Interviewer: The target is a Zn-dependent hydrolase from Bacteria candidate phyla, possibly one domain of it: MKIKSLGWSSFQLSTGDTTVLTDPLALKQSGLSLSKSSADVVLFTDKGLEGKENILAENDLLKKVEPEHRDKIIEISSPGEFEIGGLMIRRDVDSTFFTIDETVLRVVYMGLLKNDIDISLAKDLGDVDVLIIPIGNGDLFVEYEKLEKIINYIDPTILIPCAYKQDGLKIGKDLKSREDFIKYFGFTNVREETYVNVTPTVEQENKNMEVIFLK

The starting design is a 67-residue minibinder: MELKKVFDRLRDRSLIVKQPDGRYRFDIEESSKDYLEEEFEGYDVEIEKEGEDYYMYIPKDLYDELR

Co-folded model of the target and the binder:
């Protein structure tokens, strides 16, 4: 699975024949640029969008997000258990995060993560290879005390922080920067990449969590 | 064996949604309705039109056997 950032909380997660794109409306509303992209599936974590249809069309996103391997884009905006192209996609009732499984690989995507999250939902996710999580705090996202508990409960192999303070934002007040996040948590295994390729681990030792900022 | 090939093709193309009753709902094309009814003859599957969309419901036991 290849993971690439589109900006804010928007990512592409690609297999050989299926691409999942996350929260393009949140990226548009952030005021950051949305480049032309393609997808087979689009995920929405905003509870205000739950169960809505044609979200891309109604928000003028079809010029920016085009079909990739299929004739149309599948939108997932509600809780459920879904499968497409061998990917298992799940969102529990009362949660705003998705679990995306490619066989033995598990990605957890937490787009619109607020203080009202039930942290106990993070305890039973099993082995998580990648956690994508918003670190901006401020008036938009979860407080750092809860964020710390979630990261500790999940203990992912790779942590991908997103949705932090940056130039060009039209939303958010008192947002944390990526430097604020690193300092608060004391992470030392930190790097920056344009994409990451995640493969099943054949080694059974989990050494140290990697923190990867995607640009 | 032939059914497994039909199922694998369907599984690759369809959005599959697990239902509260334990069945698996596959979105299908109208043009595939008769073909899929024939290929799954003798199995406890249902094909329904819901609005302008067509869905095929596969029981959990059959889904688990074929996957």
């Amino acid at each position: 699975m290849k993971i690439k950032s589109l900006g804010w909380s928007s990512f592409q997660l690609s297999t050989g024949d299926t691409t999942v794109l996350t929260d393009p409306l949140a990226l548009k509303q952030s005021g950051l640029s949305l480049s032309k992209s393609s997808a087979d599936v689009v995920l929405f974590t905003d509870k205000g969008l739950e169960g809505k249809e044609n979200i891309l069309a109604e928000n003028d996103l079809l010029k920016k997000v085009e079909p990739e391997h299929r004739d149309k884009i599948i939108e997932i905006s509600s809780p459920g258990e879904f499968e497409i192209g061998g990917l298992m996609i799940r969102r529990d009732v009362d949660s705003t995060f998705f679990t995306i499984d490619e066989t033995v690989l598990r990605v957890v995507y937490m787009g619109l993560l607020k203080n009202d999250i039930d942290i106990s939902l993070a305890k039973d996710l099993g082995d998580v290879d990648v956690l994508i999580i918003p670190i901006g705090n401020g008036d938009l996202f979860v407080e750092y005390e809860k964020l710390e508990k979630i990261i500790n409960y999940i203990d992912p192999t790779i942590l991908i922080p997103c949705a932090y303070k940056q130039d060009g934002l039209k939303i958010g007040k008192d947002l944390k920067s990526r430097e604020d996040f690193i300092k608060y948590f004391g992470f030392t295994n930190v790097r920056e990449e344009t994409y990451v390729n995640v493969t099943p681990t054949v080694e059974q030792e989990n050494k140290n969590m990697e923190v990867i900022f995607l640009k | 064996m032939e059914l497994k090939k039909v199922f694998d093709r369907l599984r690759d193309r369809s959005l599959i949604v697990k239902q509260p009753d334990g069945r698996y709902r596959f979105d299908i094309e109208e043009s595939s309705k008769d073909y899929l009814e024939e290929e799954f003859e003798g199995y406890d599957v249902e094909i329904e039109k819901e609005g302008e969309d067509y869905y095929m419901y596969i029981p959990k036991d059959l889904y688990d056997e074929l996957r």

How does it sit?

Designer: The complexes are computer models, so every structure and outcome is predicted rather than measured. The binder's first strand pairs with a target strand, backbone to backbone: Ile16 with the target's Glu83, and Lys18 with its Glu81. The binder's Val17 rests on the target's Phe82, and Leu15 lies against Phe82 and Ile74. From the binder's helices, Arg11 and Tyr63 reach Glu83, and Asp12 makes a backbone hydrogen bond to the target's Arg70. This design is the baseline until a variant improves on it.

Interviewer: Take the binder's Ile16 to Tyr and Lys18 to Tyr. These are the residues paired with the target's Glu83 and Glu81.

Designer: Predicted binding is much weaker, and the model cannot place the binder reliably. Bulky rings may fit poorly beside those glutamates, and a favorable positive charge is gone.

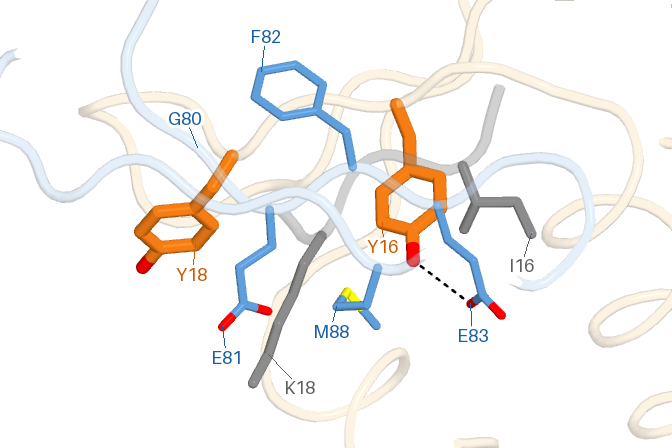
Ile16 to Tyr and Lys18 to Tyr near the target's Glu81, Phe82 and Glu83, with old side chains gray, new ones orange and target residues blue. Here and below, any dashes link polar atoms that lie close in one sampled model; the discussion ignores those that don't recur across predictions.

Interviewer: What about Ile16 to Lys with Val17 to Arg, where the binder meets the target's Glu83 and Phe82?

Designer: That gives weaker predicted binding, with no dependable arrangement. Lysine might seem suited to a glutamate neighbor, but both mutations remove branched, nonpolar side chains that favor a strand.

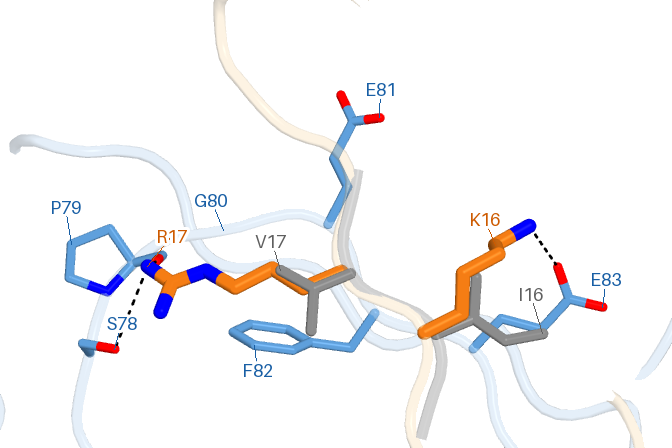
Ile16 to Lys and Val17 to Arg beside the target's Glu81, Phe82 and Glu83.

Interviewer: The binder's Arg13 grazes the target's His69, Arg70 and Ile84, while Leu15 contacts Ile74 and Phe82. Suppose we make Arg13 to Trp and Leu15 to Ile?

Designer: Predicted binding is weaker. Trp13 makes a backbone hydrogen bond to the target's Arg70, while Asp12 loses its own. Ile15 meets Arg70, Ile74 and Ile84 but leaves Phe82. Isoleucine branches closer to the backbone than leucine, which may keep it from that ring.

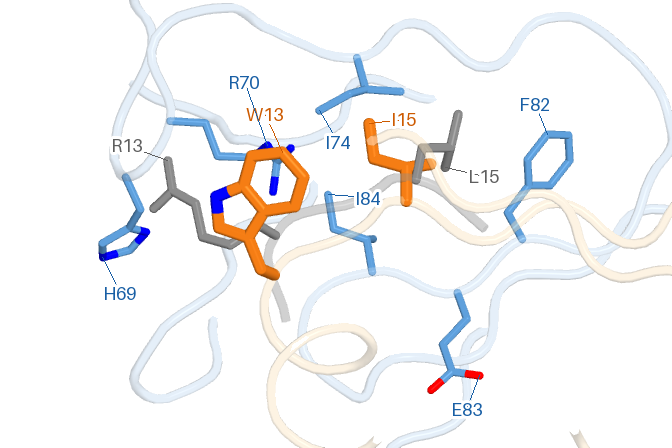
Leu15 to Ile and Arg13 to Trp among the target's His69, Arg70, Ile74 and Phe82.

Interviewer: And Leu15 to Ile with Lys18 to Asn, changing the binder's contacts with Ile74, Phe82 and Glu81?

Designer: Much weaker predicted binding, and the placement is uncertain. Asparagine is short, uncharged and a poor strand former, so it may compound a poor fit at position 15.

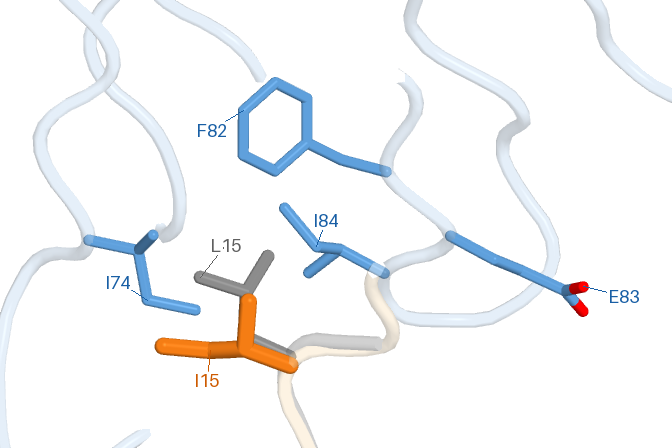
Leu15 to Ile near the target's Ile74, Phe82 and Ile84.

Interviewer: Consider Arg13 to Asn, Ser14 to Gly and Leu15 to Gln. Ser14 only brushes the target's Glu83 and Ile84, between Arg13's light contacts and Leu15's hydrophobic ones.

Designer: Predicted binding becomes much weaker, without a trustworthy complex. Glutamine brings a polar group to a greasy patch, and glycine may loosen the binder's loop.

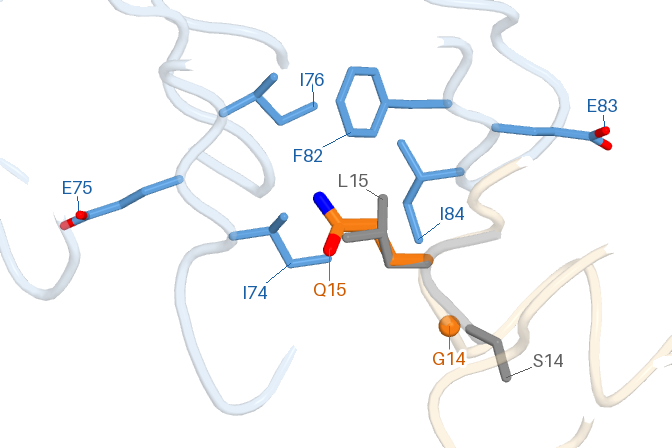
Leu15 to Gln and Ser14 to Gly, overlaid on the earlier pose near the target's Ile74, Phe82 and Ile84.

Interviewer: How does Ile16 to Tyr fare with Val17 to Trp, opposite the target's Glu83 and Phe82?

Designer: It is predicted to bind much more weakly, and no clear docking emerges. Adjacent large rings may be too much for closely paired strands.

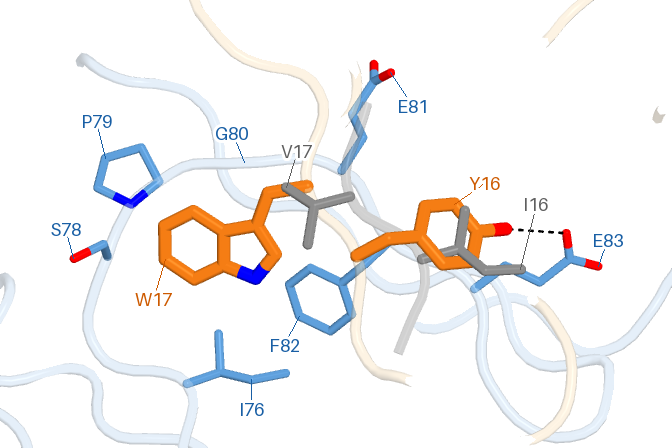
Ile16 to Tyr and Val17 to Trp beside the target's Ile76, Phe82 and Glu83.

Interviewer: What happens with Asp12 to Glu and Leu15 to Ile? Asp12 bonds to the target's Arg70, and Leu15 sits against Ile74 and Phe82.

Designer: Weaker binding is predicted. Glu12 has no lasting contact, and Ile15 again trades Phe82 for Arg70 and Ile84. The binder's Asp53 gains a salt bridge to the target's Lys72, apparently too little to compensate. Every variant with Ile15 has fallen behind, suggesting that leucine's shape matters.

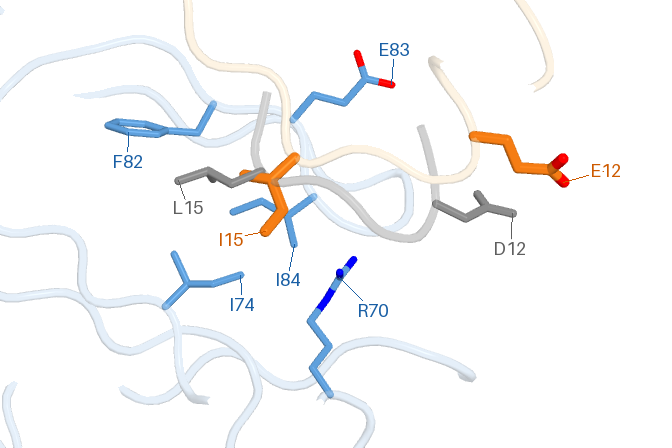
Leu15 to Ile and Asp12 to Glu near the target's Arg70, Ile74, Phe82 and Ile84.

Interviewer: How about Arg13 to Trp with Ile16 to Leu? One lightly touches the target's His69, Arg70 and Ile84; the other pairs with Glu83.

Designer: Predicted binding is stronger, and this becomes the baseline. Trp13 lies against His69 and Arg70, with a backbone hydrogen bond to the latter. Leu16 preserves the strand pairing, and Asp12 gains a backbone bond with the target's Gly85. Tryptophan plausibly offers a broad face where arginine met a like charge, though neither mutation is tested alone.

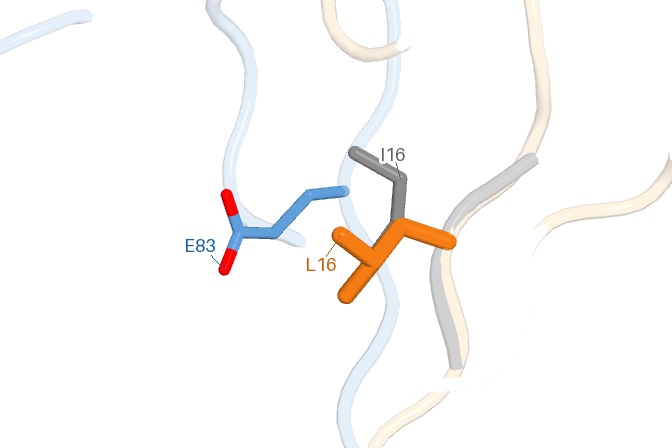
Ile16 to Leu beside the target's Glu83.

Interviewer: From there, what of Ser14 to Gly and Tyr24 to Met? Both binder residues just skim the target's Glu83, and Ser14 also Ile84.

Designer: The prediction is for much weaker binding. Gly14 keeps the faint contacts and Met24 has no persistent ones, which hardly explains such a drop. The binder's own fold may be less well supported.

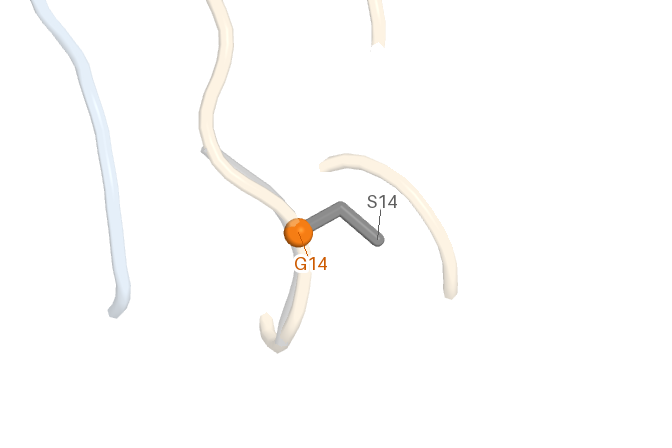
Ser14 to Gly, with no target residue close enough to be drawn.

Interviewer: In this baseline, Arg11 has a salt bridge to the target's Glu83 and a backbone bond with Gly85. Leu15 still meets Ile74 and Phe82. What about Arg11 to Lys and Leu15 to Met?

Designer: Predicted binding is much weaker, leaving the binder's position unresolved. Charge and hydrophobicity are conserved, so arginine's forked tip or leucine's compact shape may be what counts.

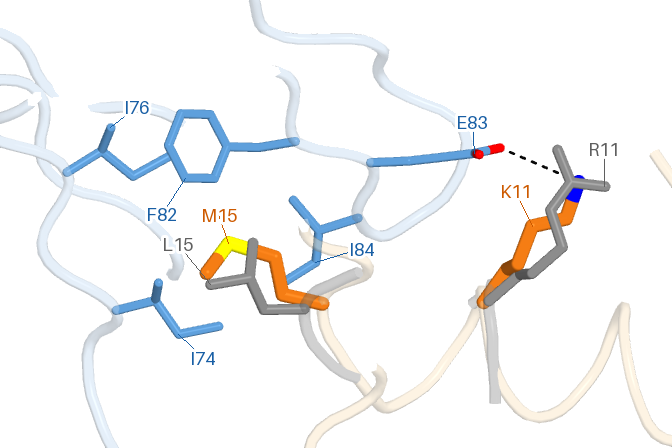
Leu15 to Met and Arg11 to Lys near the target's Ile74, Phe82 and Glu83.

Interviewer: Take Asp12 to Gln, Leu16 to Glu and Val17 to Ala. The binder's Asp12 bonds to Arg70 and Gly85 but sits near the target's negative Asp17. The others meet Glu83 and Phe82.

Designer: Together they make predicted binding much weaker. Gln12 keeps its backbone bonds and adds a hydrogen bond to Asp17. However, Glu16 puts a negative charge beside Glu83, and Ala17 offers Phe82 less surface. The binder's Tyr63 loses its bond to Glu83, Trp13 leaves His69, and Asp53 nears the target's Glu53. Repulsion and poorer packing probably outweigh any gain.

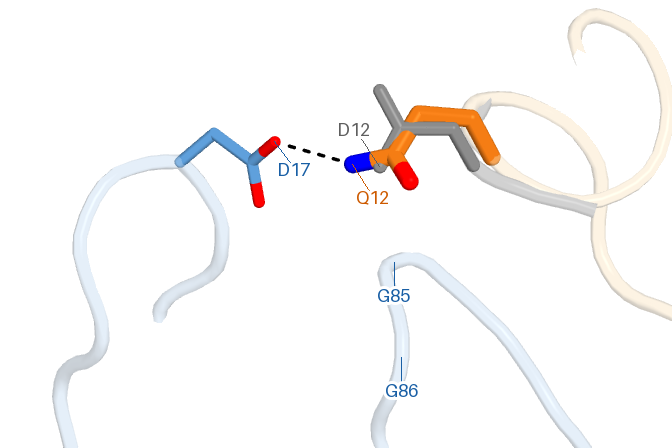
Asp12 to Gln near the target's Asp17, Gly85 and Gly86.

Interviewer: And Arg11 to His with Lys18 to Glu? In the baseline these form salt bridges to the target's Glu83 and Glu81.

Designer: Binding is predicted to be much weaker, and no convincing complex forms. Histidine is shorter and mostly neutral, while Glu18 would face a like charge, so both probably suit this acidic strand poorly.

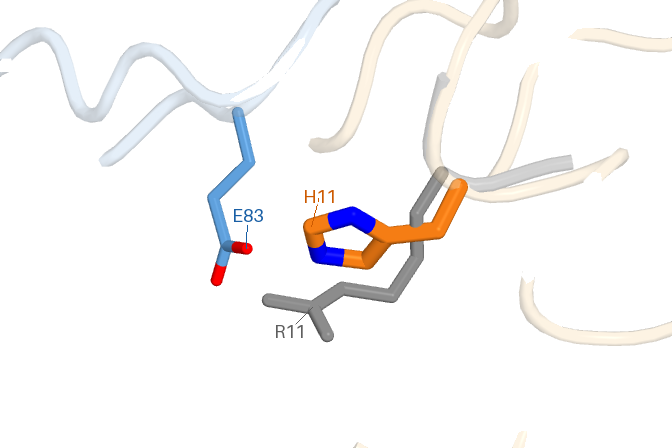
Arg11 to His, overlaid on the earlier pose beside the target's Glu83.

Interviewer: What about Trp13 to Arg and Val17 to Gly, which replace the side chains against the target's His69, Arg70 and Phe82?

Designer: Much weaker predicted binding, with an unsettled placement. The broad ring is lost, and glycine leaves no side chain for Phe82 while probably destabilizing the strand.

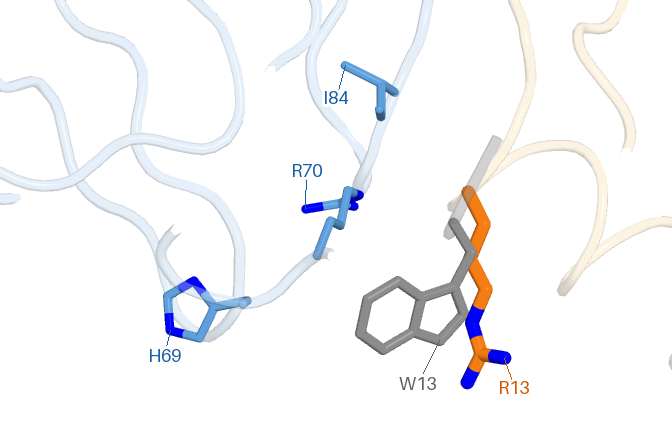
Trp13 to Arg, overlaid on the earlier pose near the target's His69, Arg70 and Ile84.

Interviewer: Suppose Arg11 to Lys comes with Val17 to Glu, at the contacts with the target's Glu83, Gly85 and Phe82?

Designer: Predicted binding is much weaker. Lys11 keeps the salt bridge and backbone bond, and Glu17 still touches Phe82, but a carboxylate is likely a poor partner for that ring. The binder's Asp12 also loses Gly85 and Trp13 loses His69, although Tyr63 now leans on Glu83.

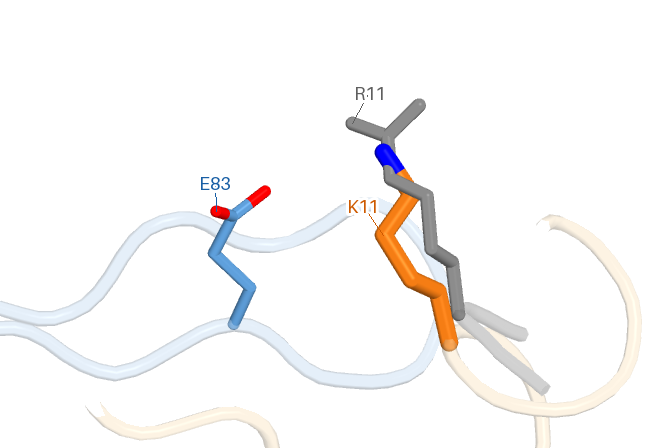
Arg11 to Lys beside the target's Glu83.

Interviewer: Consider Asp12 to Lys, Ser14 to Asn and Tyr63 to His. Asp12 is near the target's Asp17, Ser14 brushes Glu83 and Ile84, and Tyr63 hydrogen-bonds to Glu83.

Designer: Predicted binding is stronger, so all three mutations enter the baseline. Lys12 forms a salt bridge with Asp17 and retains the backbone bonds to Arg70 and Gly85. Asn14 remains marginal. His63 loses hold of Glu83, which the binder's Arg67 now bridges, and Trp13 slips off His69. Turning repulsion into attraction at position 12 is the likeliest benefit, but it is not isolated.

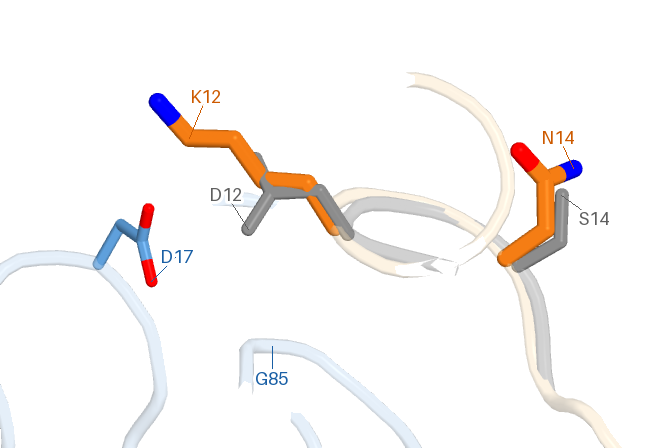
Asp12 to Lys and Ser14 to Asn near the target's Asp17 and Gly85.

Interviewer: What does Trp13 to Arg do alongside Glu29 to Ser? Trp13 rests on and bonds to the target's Arg70, while Glu29 has no regular partner on the target.

Designer: This variant has much weaker predicted binding and cannot be positioned with confidence. Since Glu29 contributes no lasting contact, suspicion falls on swapping the ring for a positive charge beside Arg70, though an effect on the binder's fold remains possible.

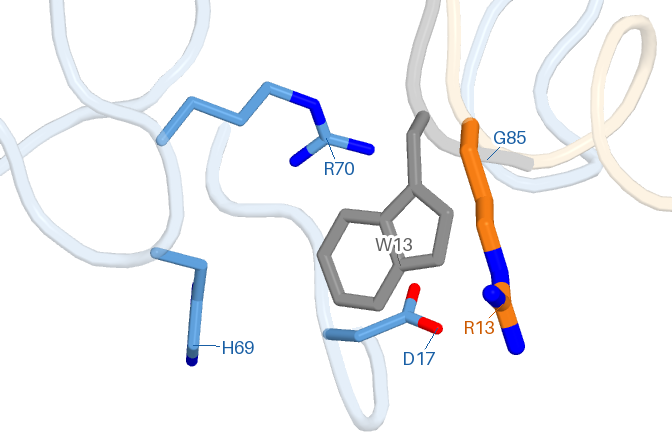
Trp13 to Arg, overlaid on the earlier pose near the target's Asp17, His69, Arg70 and Gly85.

Interviewer: And Lys5 to Glu with His63 to Tyr? Neither binder residue keeps in touch with the target.

Designer: Stronger binding is predicted, and both mutations are kept. Glu5 stays out of contact. Tyr63 hydrogen-bonds to the target's Glu83 and lies against it, while Arg67 gives up its salt bridge there and Leu15 loses a contact with Ile84. Tyrosine's longer reach plausibly helps, although Glu5 could contribute indirectly.

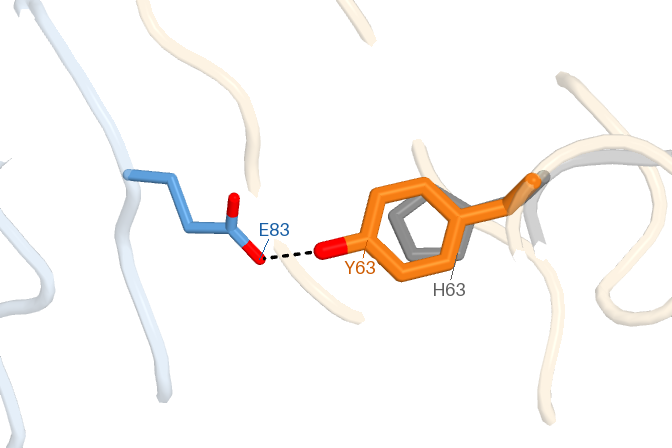
His63 to Tyr beside the target's Glu83.

Interviewer: Which design is best overall?

Designer: That one, with much stronger predicted binding than the start and a confidently modeled interface. It carries Lys5 to Glu, Asp12 to Lys, Arg13 to Trp, Ser14 to Asn and Ile16 to Leu: MELKEVFDRLRKWNLLVKQPDGRYRFDIEESSKDYLEEEFEGYDVEIEKEGEDYYMYIPKDLYDELR

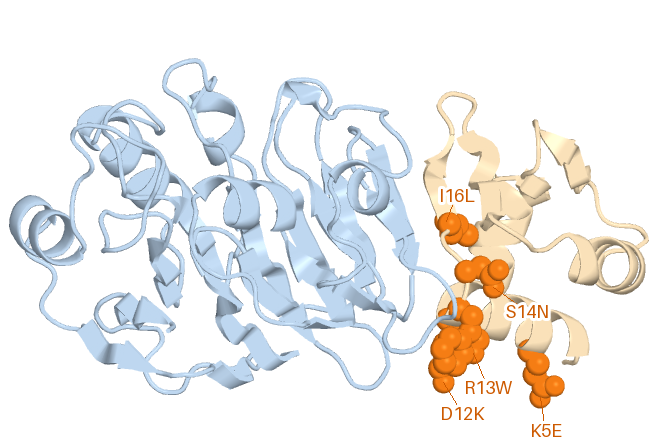
The whole final complex, with the target pale blue, the binder pale orange and side chains that differ from the start as orange spheres.

Interviewer: What does this target want from a binder?

Designer: The predictions favor a strand paired with the target's Glu81 to Glu83, with moderately sized nonpolar side chains: leucine at binder position 15 against Ile74 and Phe82, leucine at 16 and valine at 17. They favor positive partners for the target's acids, with Arg11 at Glu83, Lys12 at Asp17 and Lys18 near Glu81. Trp13 supplies a broad face against Arg70, and Tyr63 a further hydrogen bond to Glu83.

They disfavor bulky rings or acidic residues in the binder's strand, glycine at 14 or 17, a return to arginine at 13, and even conservative swaps at 11 and 15. Because the mutations come in groups, each single preference remains an inference.